Reading a nanobody interface on flagellar protein FliT

The target is FliT, a small helical chaperone involved in bacterial flagellum assembly. The site is a mostly helical surface with adjoining loops, where hydrophobic side chains lie among charged ones. Nothing here was measured at the bench: structures and outcomes alike are computer predictions.

Target sequence: MSRLSTLIAEARSGLSIQERIPDERWVAIASQCEAAEIAEIERRIMCLRAELEMVEEWDGDTIDDINIAISHFSQLLNIATRGP

Starting nanobody sequence: QVQLQESGGGLVQAGDSLRLSCAASGRTFSILTMGWFRQAPGKEREFVAGIRWSSGKTHYADFVKGRFTISRDNVKNTVYLQMNSLKPEDTAVYYCAAEIYSFVVRSPDLIDYWGQGTQVTVSS

Co-folded model of the target and the binder:
Amino acid sequence: MSRLSTLIAEARSGLSIQERIPDERWVAIASQCEAAEIAEIERRIMCLRAELEMVEEWDGDTIDDINIAISHFSQLLNIATRGP
Amino acid sequence: QVQLQESGGGLVQAGDSLRLSCAASGRTFSILTMGWFRQAPGKEREFVAGIRWSSGKTHYADFVKGRFTISRDNVKNTVYLQMNSLKPEDTAVYYCAAEIYSFVVRSPDLIDYWGQGTQVTVSS
Repeated sequence: MSRLSTLIAEARSGLSIQERIPDERWVAIASQCEAAEIAEIERRIMCLRAELEMVEEWDGDTIDDINIAISHFSQLLNIATRGP
Repeated sequence: QVQLQESGGGLVQAGDSLRLSCAASGRTFSILTMGWFRQAPGKEREFVAGIRWSSGKTHYADFVKGRFTISRDNVKNTVYLQMNSLKPEDTAVYYCAAEIYSFVVRSPDLIDYWGQGTQVTVSS
């Protein structure tokens, strides 16, 4: 299990299985990302976009789930790569 | 940590049914999606079925639609794979998988936790 996956898992602490990770916890994850985590985020976005290309266009539930994941990782990447 | 333990594999005849189980333990509150992959001899691990934990939405690989059904028991933190009308081509090691922040993903590269696998062998 990668350090990125560990940070995300810990950010769910105290949340029920149906609750989403709050935006402030996503910001905290991003602040702890180093070069290895940034590279992993980039790989996951690439994998998710490749998956999206293989989904049948009328399978809206799968498309929505993939797009939500891409959105979360893109937000992480944007925050983690911002300069001072 | 999350631990995944599969059970229910075995040797069966073509046309038979089997039900696989995967029990999750540990920090299971982090799991968002669970599912099944399989790996036949000489082949790469491939997606079989997935279930989104919060909503119960299910997703299947094209080759298993109509024959396999994934379901869950939230109280036991367990997912099941009901496999009907089994064929020799279904012979593989079946792996339970869990994702902690992805909702529906078919790529094994995005899986956070794997079980040790359970053998399913279908003879003709």

Residues are numbered sequentially along each chain, without an antibody numbering scheme. Every swap is in the nanobody, and each round is compared with the reference, the best design so far, beginning with the starting sequence.

Would H59->S, V105->Y and S107->R be considered affinity-maturing changes? No, predicted affinity erodes. In the reference, H59 in CDR2 grazes target T62, while V105 and S107 in CDR3 lie against target E51, S107 making a backbone hydrogen bond. The variant cannot be placed reliably. Larger side chains may crowd E51, but the swaps cannot be judged separately.

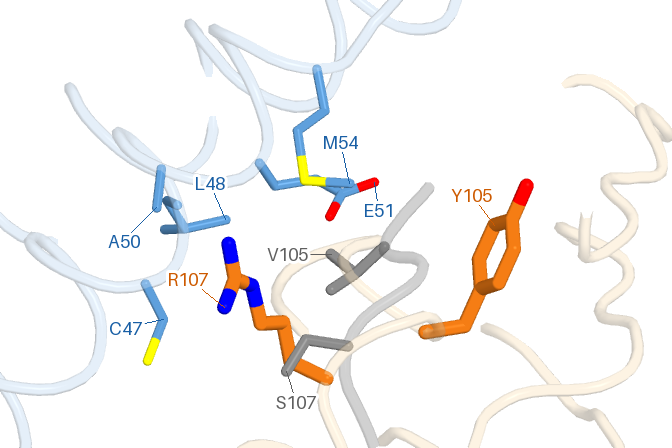
S107->R and V105->Y near target C47, L48 and E51, with old side chains gray, new ones orange and target residues blue. Each close-up shows one of several predicted models, with close polar atoms joined by dashes; the text goes by what most predictions agree on, which may be fewer bonds.

Does R106->N make this nanobody a better binder? No, it is predicted to be a worse one. R106 in CDR3 makes a backbone hydrogen bond with target E51, and with asparagine no dependable pose emerges. Losing a positive charge near an acidic patch might matter in this setting, though the contacts do not establish that.

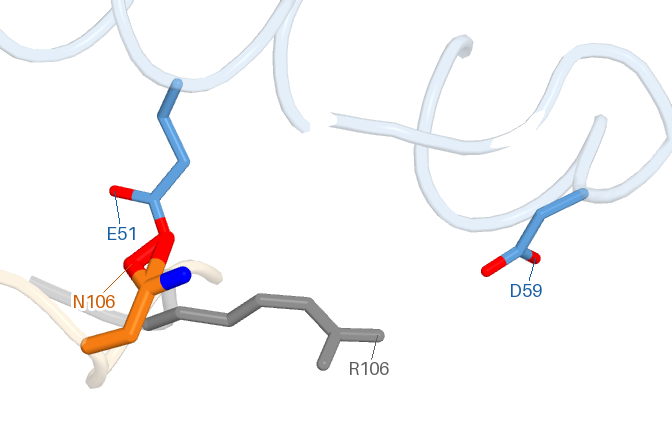
R106->N beside target E51 and D59.

Does the variant with I100->L and R106->N lose or gain affinity? It is predicted to lose affinity. I100 in CDR3 rests on target S5, I8 and A9, and R106 bonds to target E51, but the variant's placement is uncertain. Since R106->N alone already sets the design back, this says little about leucine.

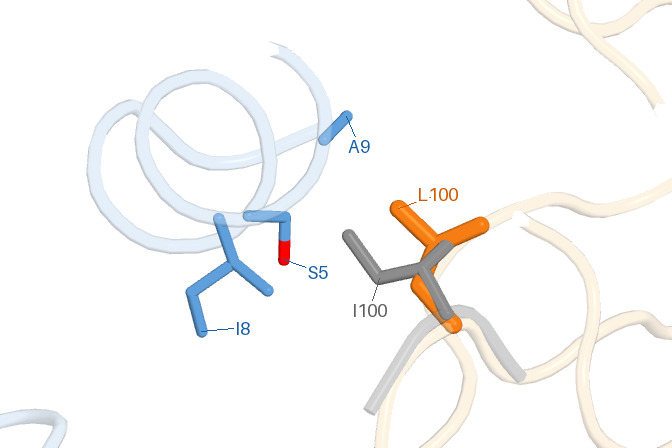
I100->L beside target S5, I8 and A9.

Where does the variant with W53->R and V105->P land relative to the reference? Above it in predicted affinity, so both swaps carry forward. Position 53 in CDR2 loosens its contact with target I17, as does position 105 with target E51. Nanobody R27 gains a salt bridge to target E10, while some CDR3 packing disappears. Proline may stiffen the loop usefully, but the contacts do not clearly explain the gain.

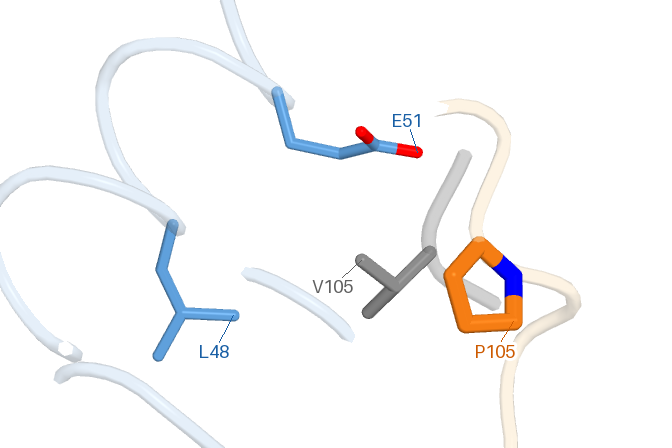
V105->P beside target L48 and E51.

Would F29->S be considered an affinity-maturing change? Yes, it matures predicted affinity and joins the reference. F29 in CDR1 leans on target R12 and S13, whereas serine makes a backbone hydrogen bond with R12. This lone swap suggests that a small residue lets the loop settle better against that polar edge.

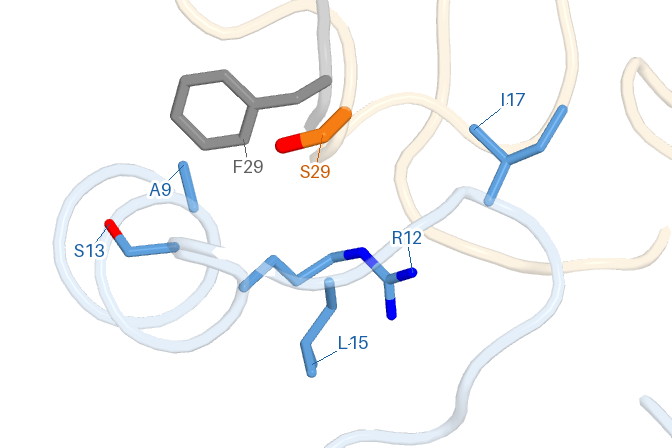
F29->S near target R12, S13 and L15.

Do S54->W and L110->D make a better binder? No, a far worse one in the prediction, with no trustworthy pose. In the reference, S54 in CDR2 touches target I17, and L110 in CDR3 covers target C47, L48 and E51. Aspartate would put a negative charge against hydrophobic residues and a glutamate, and tryptophan may be too bulky. Either could be responsible.

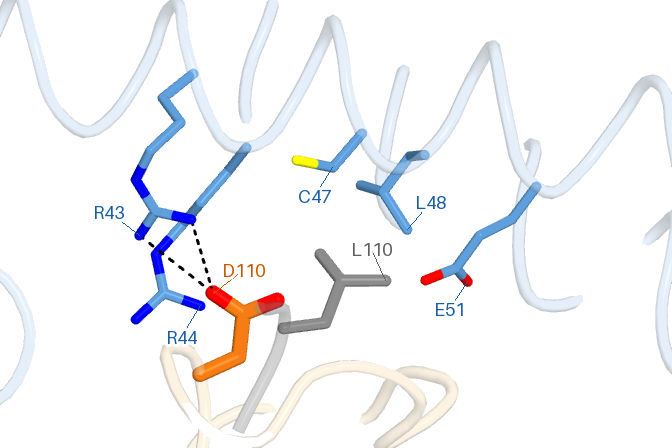
L110->D near target C47, L48 and E51.

Is affinity lost or gained with Y101->I and D112->L? The prediction is a loss. In CDR3, Y101 hydrogen-bonds to target R44 and contacts L48, A69 and F73; isoleucine keeps only F73. D112 hydrogen-bonds to target S5 and pairs with R44, while leucine merely rests on M1 and S5. Leaving R44 without either polar partner is a plausible cost, and some CDR2 bonds also vanish.

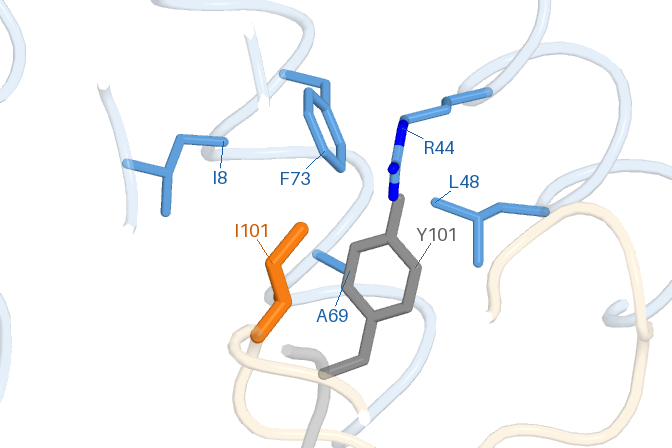
Y101->I near target R44, L48, A69 and F73.

Where do S29->F and S30->L put the design? Far below the reference in predicted affinity. Restoring phenylalanine trades the backbone bond with target R12 for contact with S13. Leucine at 30 extends from target A9 to R12, yet nanobody Y101 loses its hold on target R44 and L48. Reversing a favorable swap probably accounts for some of the drop, and bulk in CDR1 may shift the whole nanobody.

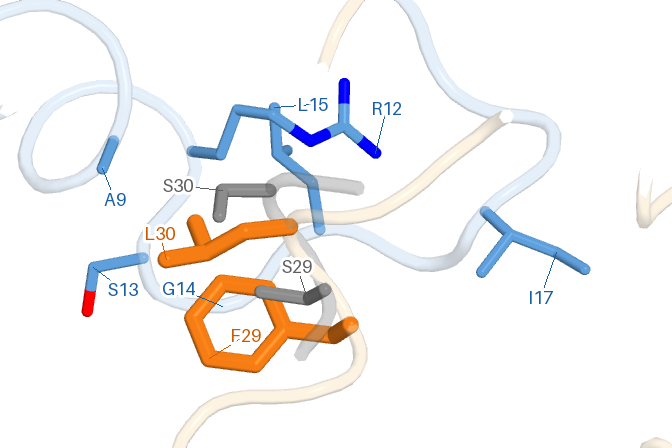
S29->F and S30->L near target A9, R12 and S13.

Would R27->K and F103->G count as affinity-maturing changes? No, they erode computed affinity. Lysine in CDR1 only brushes target E10, where arginine sits more firmly. F103 in CDR3 spans target L48, E51, T62, D65 and I66, and glycine keeps no lasting contact. Emptying that space looks the likelier cause, although neither swap is tested alone.

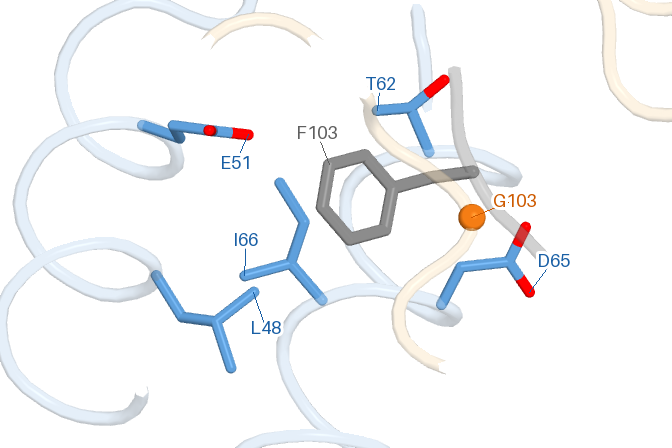
F103->G near target L48, E51, T62, D65 and I66.

Do I100->L and Y101->L make a better binder? Yes, they are predicted to, and both are kept. L100 adds target S5 to the existing I8 contact. L101 gives up the hydrogen bond to target R44 and only skims A69 and F73, while nanobody L110 gains contact with R44 and D109 with C47. CDR3 may seat better overall. The tyrosine's bond appears dispensable here, which casts suspicion on the earlier D112->L.

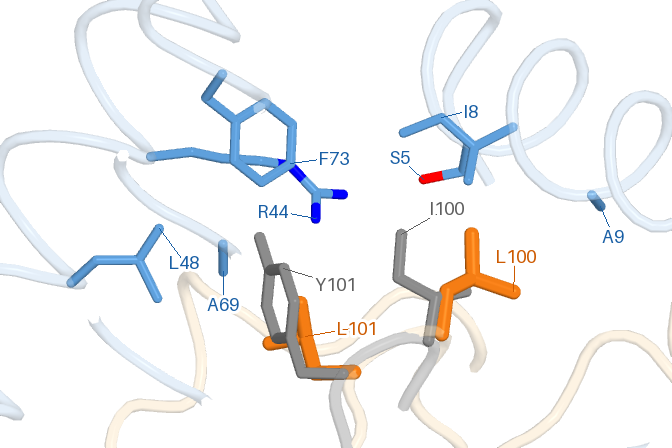
Y101->L and I100->L near target S5, I8, R44, A69 and F73.

Does the variant with S30->L, R52->S and S102->D lose or gain affinity? It loses heavily in the prediction and finds no convincing pose. In the reference, S30 meets target A9 and R12, R52 in CDR2 bonds to T62 and pairs with D65, and S102 in CDR3 lies just beside D65. Removing a positive partner of D65 while adding a negative neighbor could be costly, as could bulk at 30.

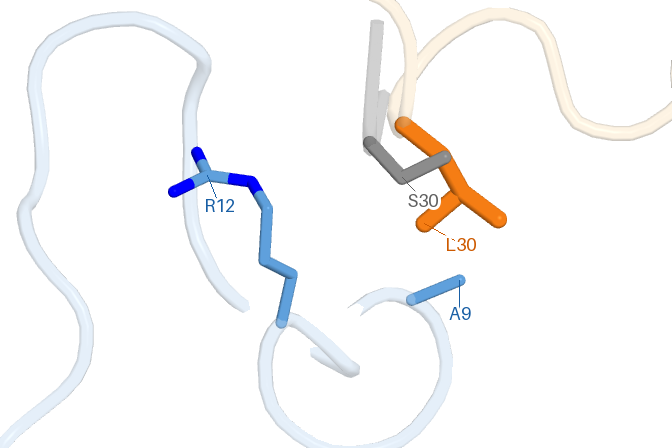
S30->L beside target A9 and R12.

Where does the variant with E99->S, F103->H and R106->N land? Above the reference in predicted affinity, and all three CDR3 swaps carry forward. Neither residue at 99 holds a steady target contact. Histidine keeps a ring against target T62 and I66 and adds a hydrogen bond to E51, which may suit this partly polar spot. N106 preserves the backbone bond to E51. The same swap hurts the starting design, so its effect may depend on context, or its companions may outweigh it.

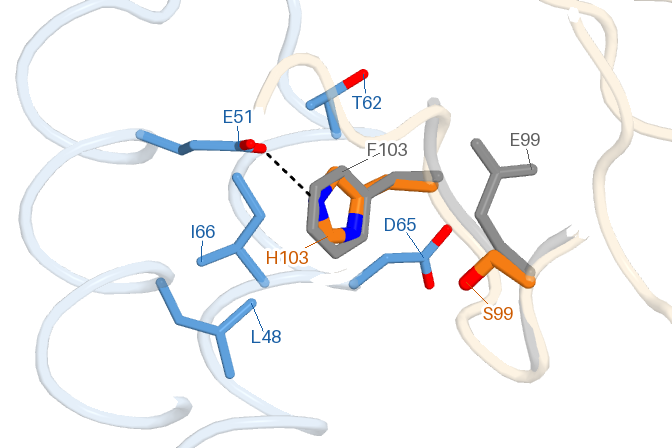
F103->H and E99->S, with target L48, E51, T62, D65 and I66.

Would I31->V, L32->M and L110->S be considered affinity-maturing? No, predicted affinity erodes sharply. The CDR1 contacts hardly change: 31 still skirts target I17, and 32 still covers R12 and I17. Serine at 110 hydrogen-bonds to target E51 but abandons leucine's packing against R44, C47 and L48, and nanobody S107 loses its bond to E51. The missing hydrophobic cover is the leading suspect.

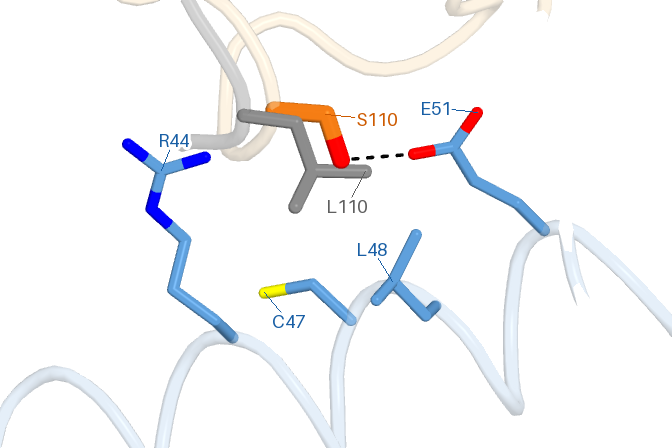
L110->S near target R44, C47, L48 and E51.

Do R27->N and R52->K make a better binder? No, it is predicted to be about the same, and the reference stays. Asparagine loosens the contact with target A9. Lysine retains the salt bridge to target D65 but drops the hydrogen bond to T62, which nanobody K57 picks up. Positive charge may be what counts at 52.

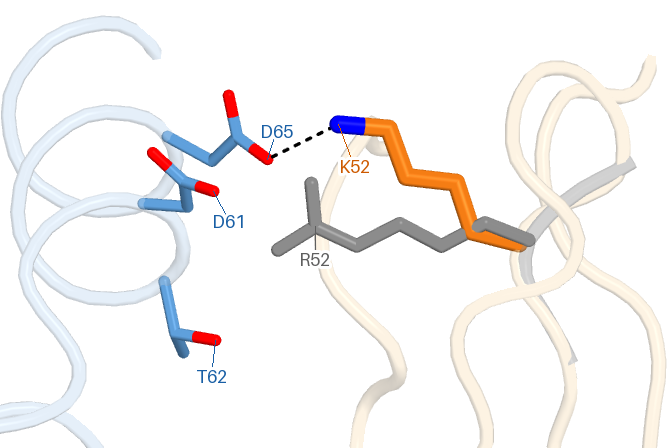
R52->K near target D61, T62 and D65.

Is affinity lost or gained with R27->F, S54->N and V104->F? Neither, by the prediction, so the swaps are not kept. F27 only glances off target A9, E10, R12 and S13, and N54 touches I17 as serine does. In CDR3, V104 grazes target E51, while phenylalanine makes no stable contact. Rings that find little to bury presumably add little.

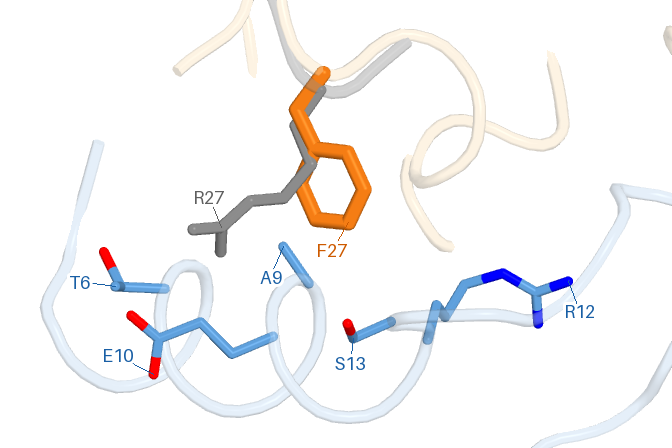
R27->F near target A9, E10, R12 and S13.

Where does the variant with L32->G and L100->G land? Far below the reference in modelled affinity. L32 covers target R12 and I17, and L100 covers S5, I8 and A9; neither glycine keeps a steady contact. Nanobody S30, S54 and L101 lose packing too. The leucines probably support the surrounding interface, though their shares cannot be separated.

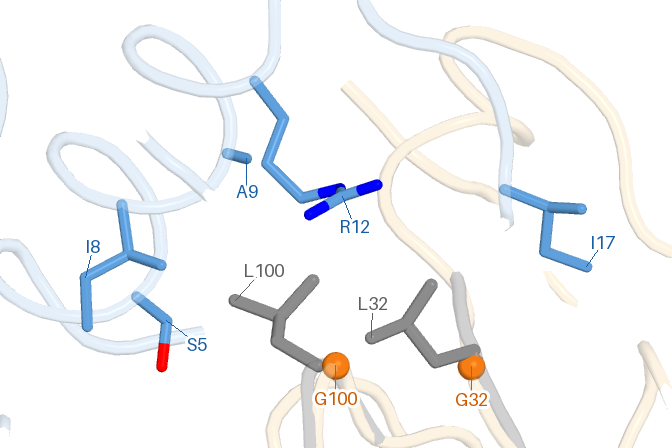
L100->G and L32->G near target S5, I8, A9, R12 and I17.

The best design overall carries F29->S, W53->R, E99->S, I100->L, Y101->L, F103->H, V105->P and R106->N. It is predicted to bind far better than the start, with a confidently modelled interface.

Its sequence: QVQLQESGGGLVQAGDSLRLSCAASGRTSSILTMGWFRQAPGKEREFVAGIRRSSGKTHYADFVKGRFTISRDNVKNTVYLQMNSLKPEDTAVYYCAASLLSHVPNSPDLIDYWGQGTQVTVSS

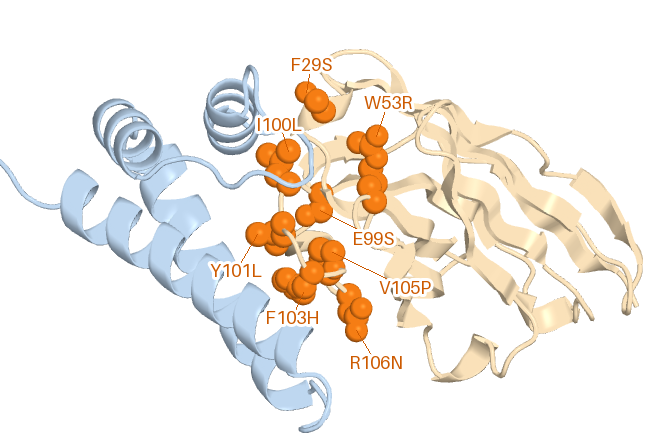
The whole final complex, with the target pale blue, the nanobody pale orange and side chains that differ from the start as orange spheres.

The predictions favor hydrophobic anchors on this target: nanobody L110 over target R44, C47 and L48, L100 over S5, I8 and A9, L32 over R12 and I17, and L101 against F73. Around them, they favor matched polar partners: arginine or lysine at 52 for target D65, aspartate at 112 for S5 and R44, and a hydrogen-bonding ring at 103 for E51, which also takes backbone bonds from 106 and 107. Small residues suit 29 and probably 30, while 27 seems tolerant.

The predictions disfavor glycine at 32, 100 or 103, a small polar or acidic residue at 110, bulk at 29 and 30, and leaving target D65 or R44 without a charged partner. Most of these preferences are inferred from combined swaps, and F29->S is the only gain traced to a single change.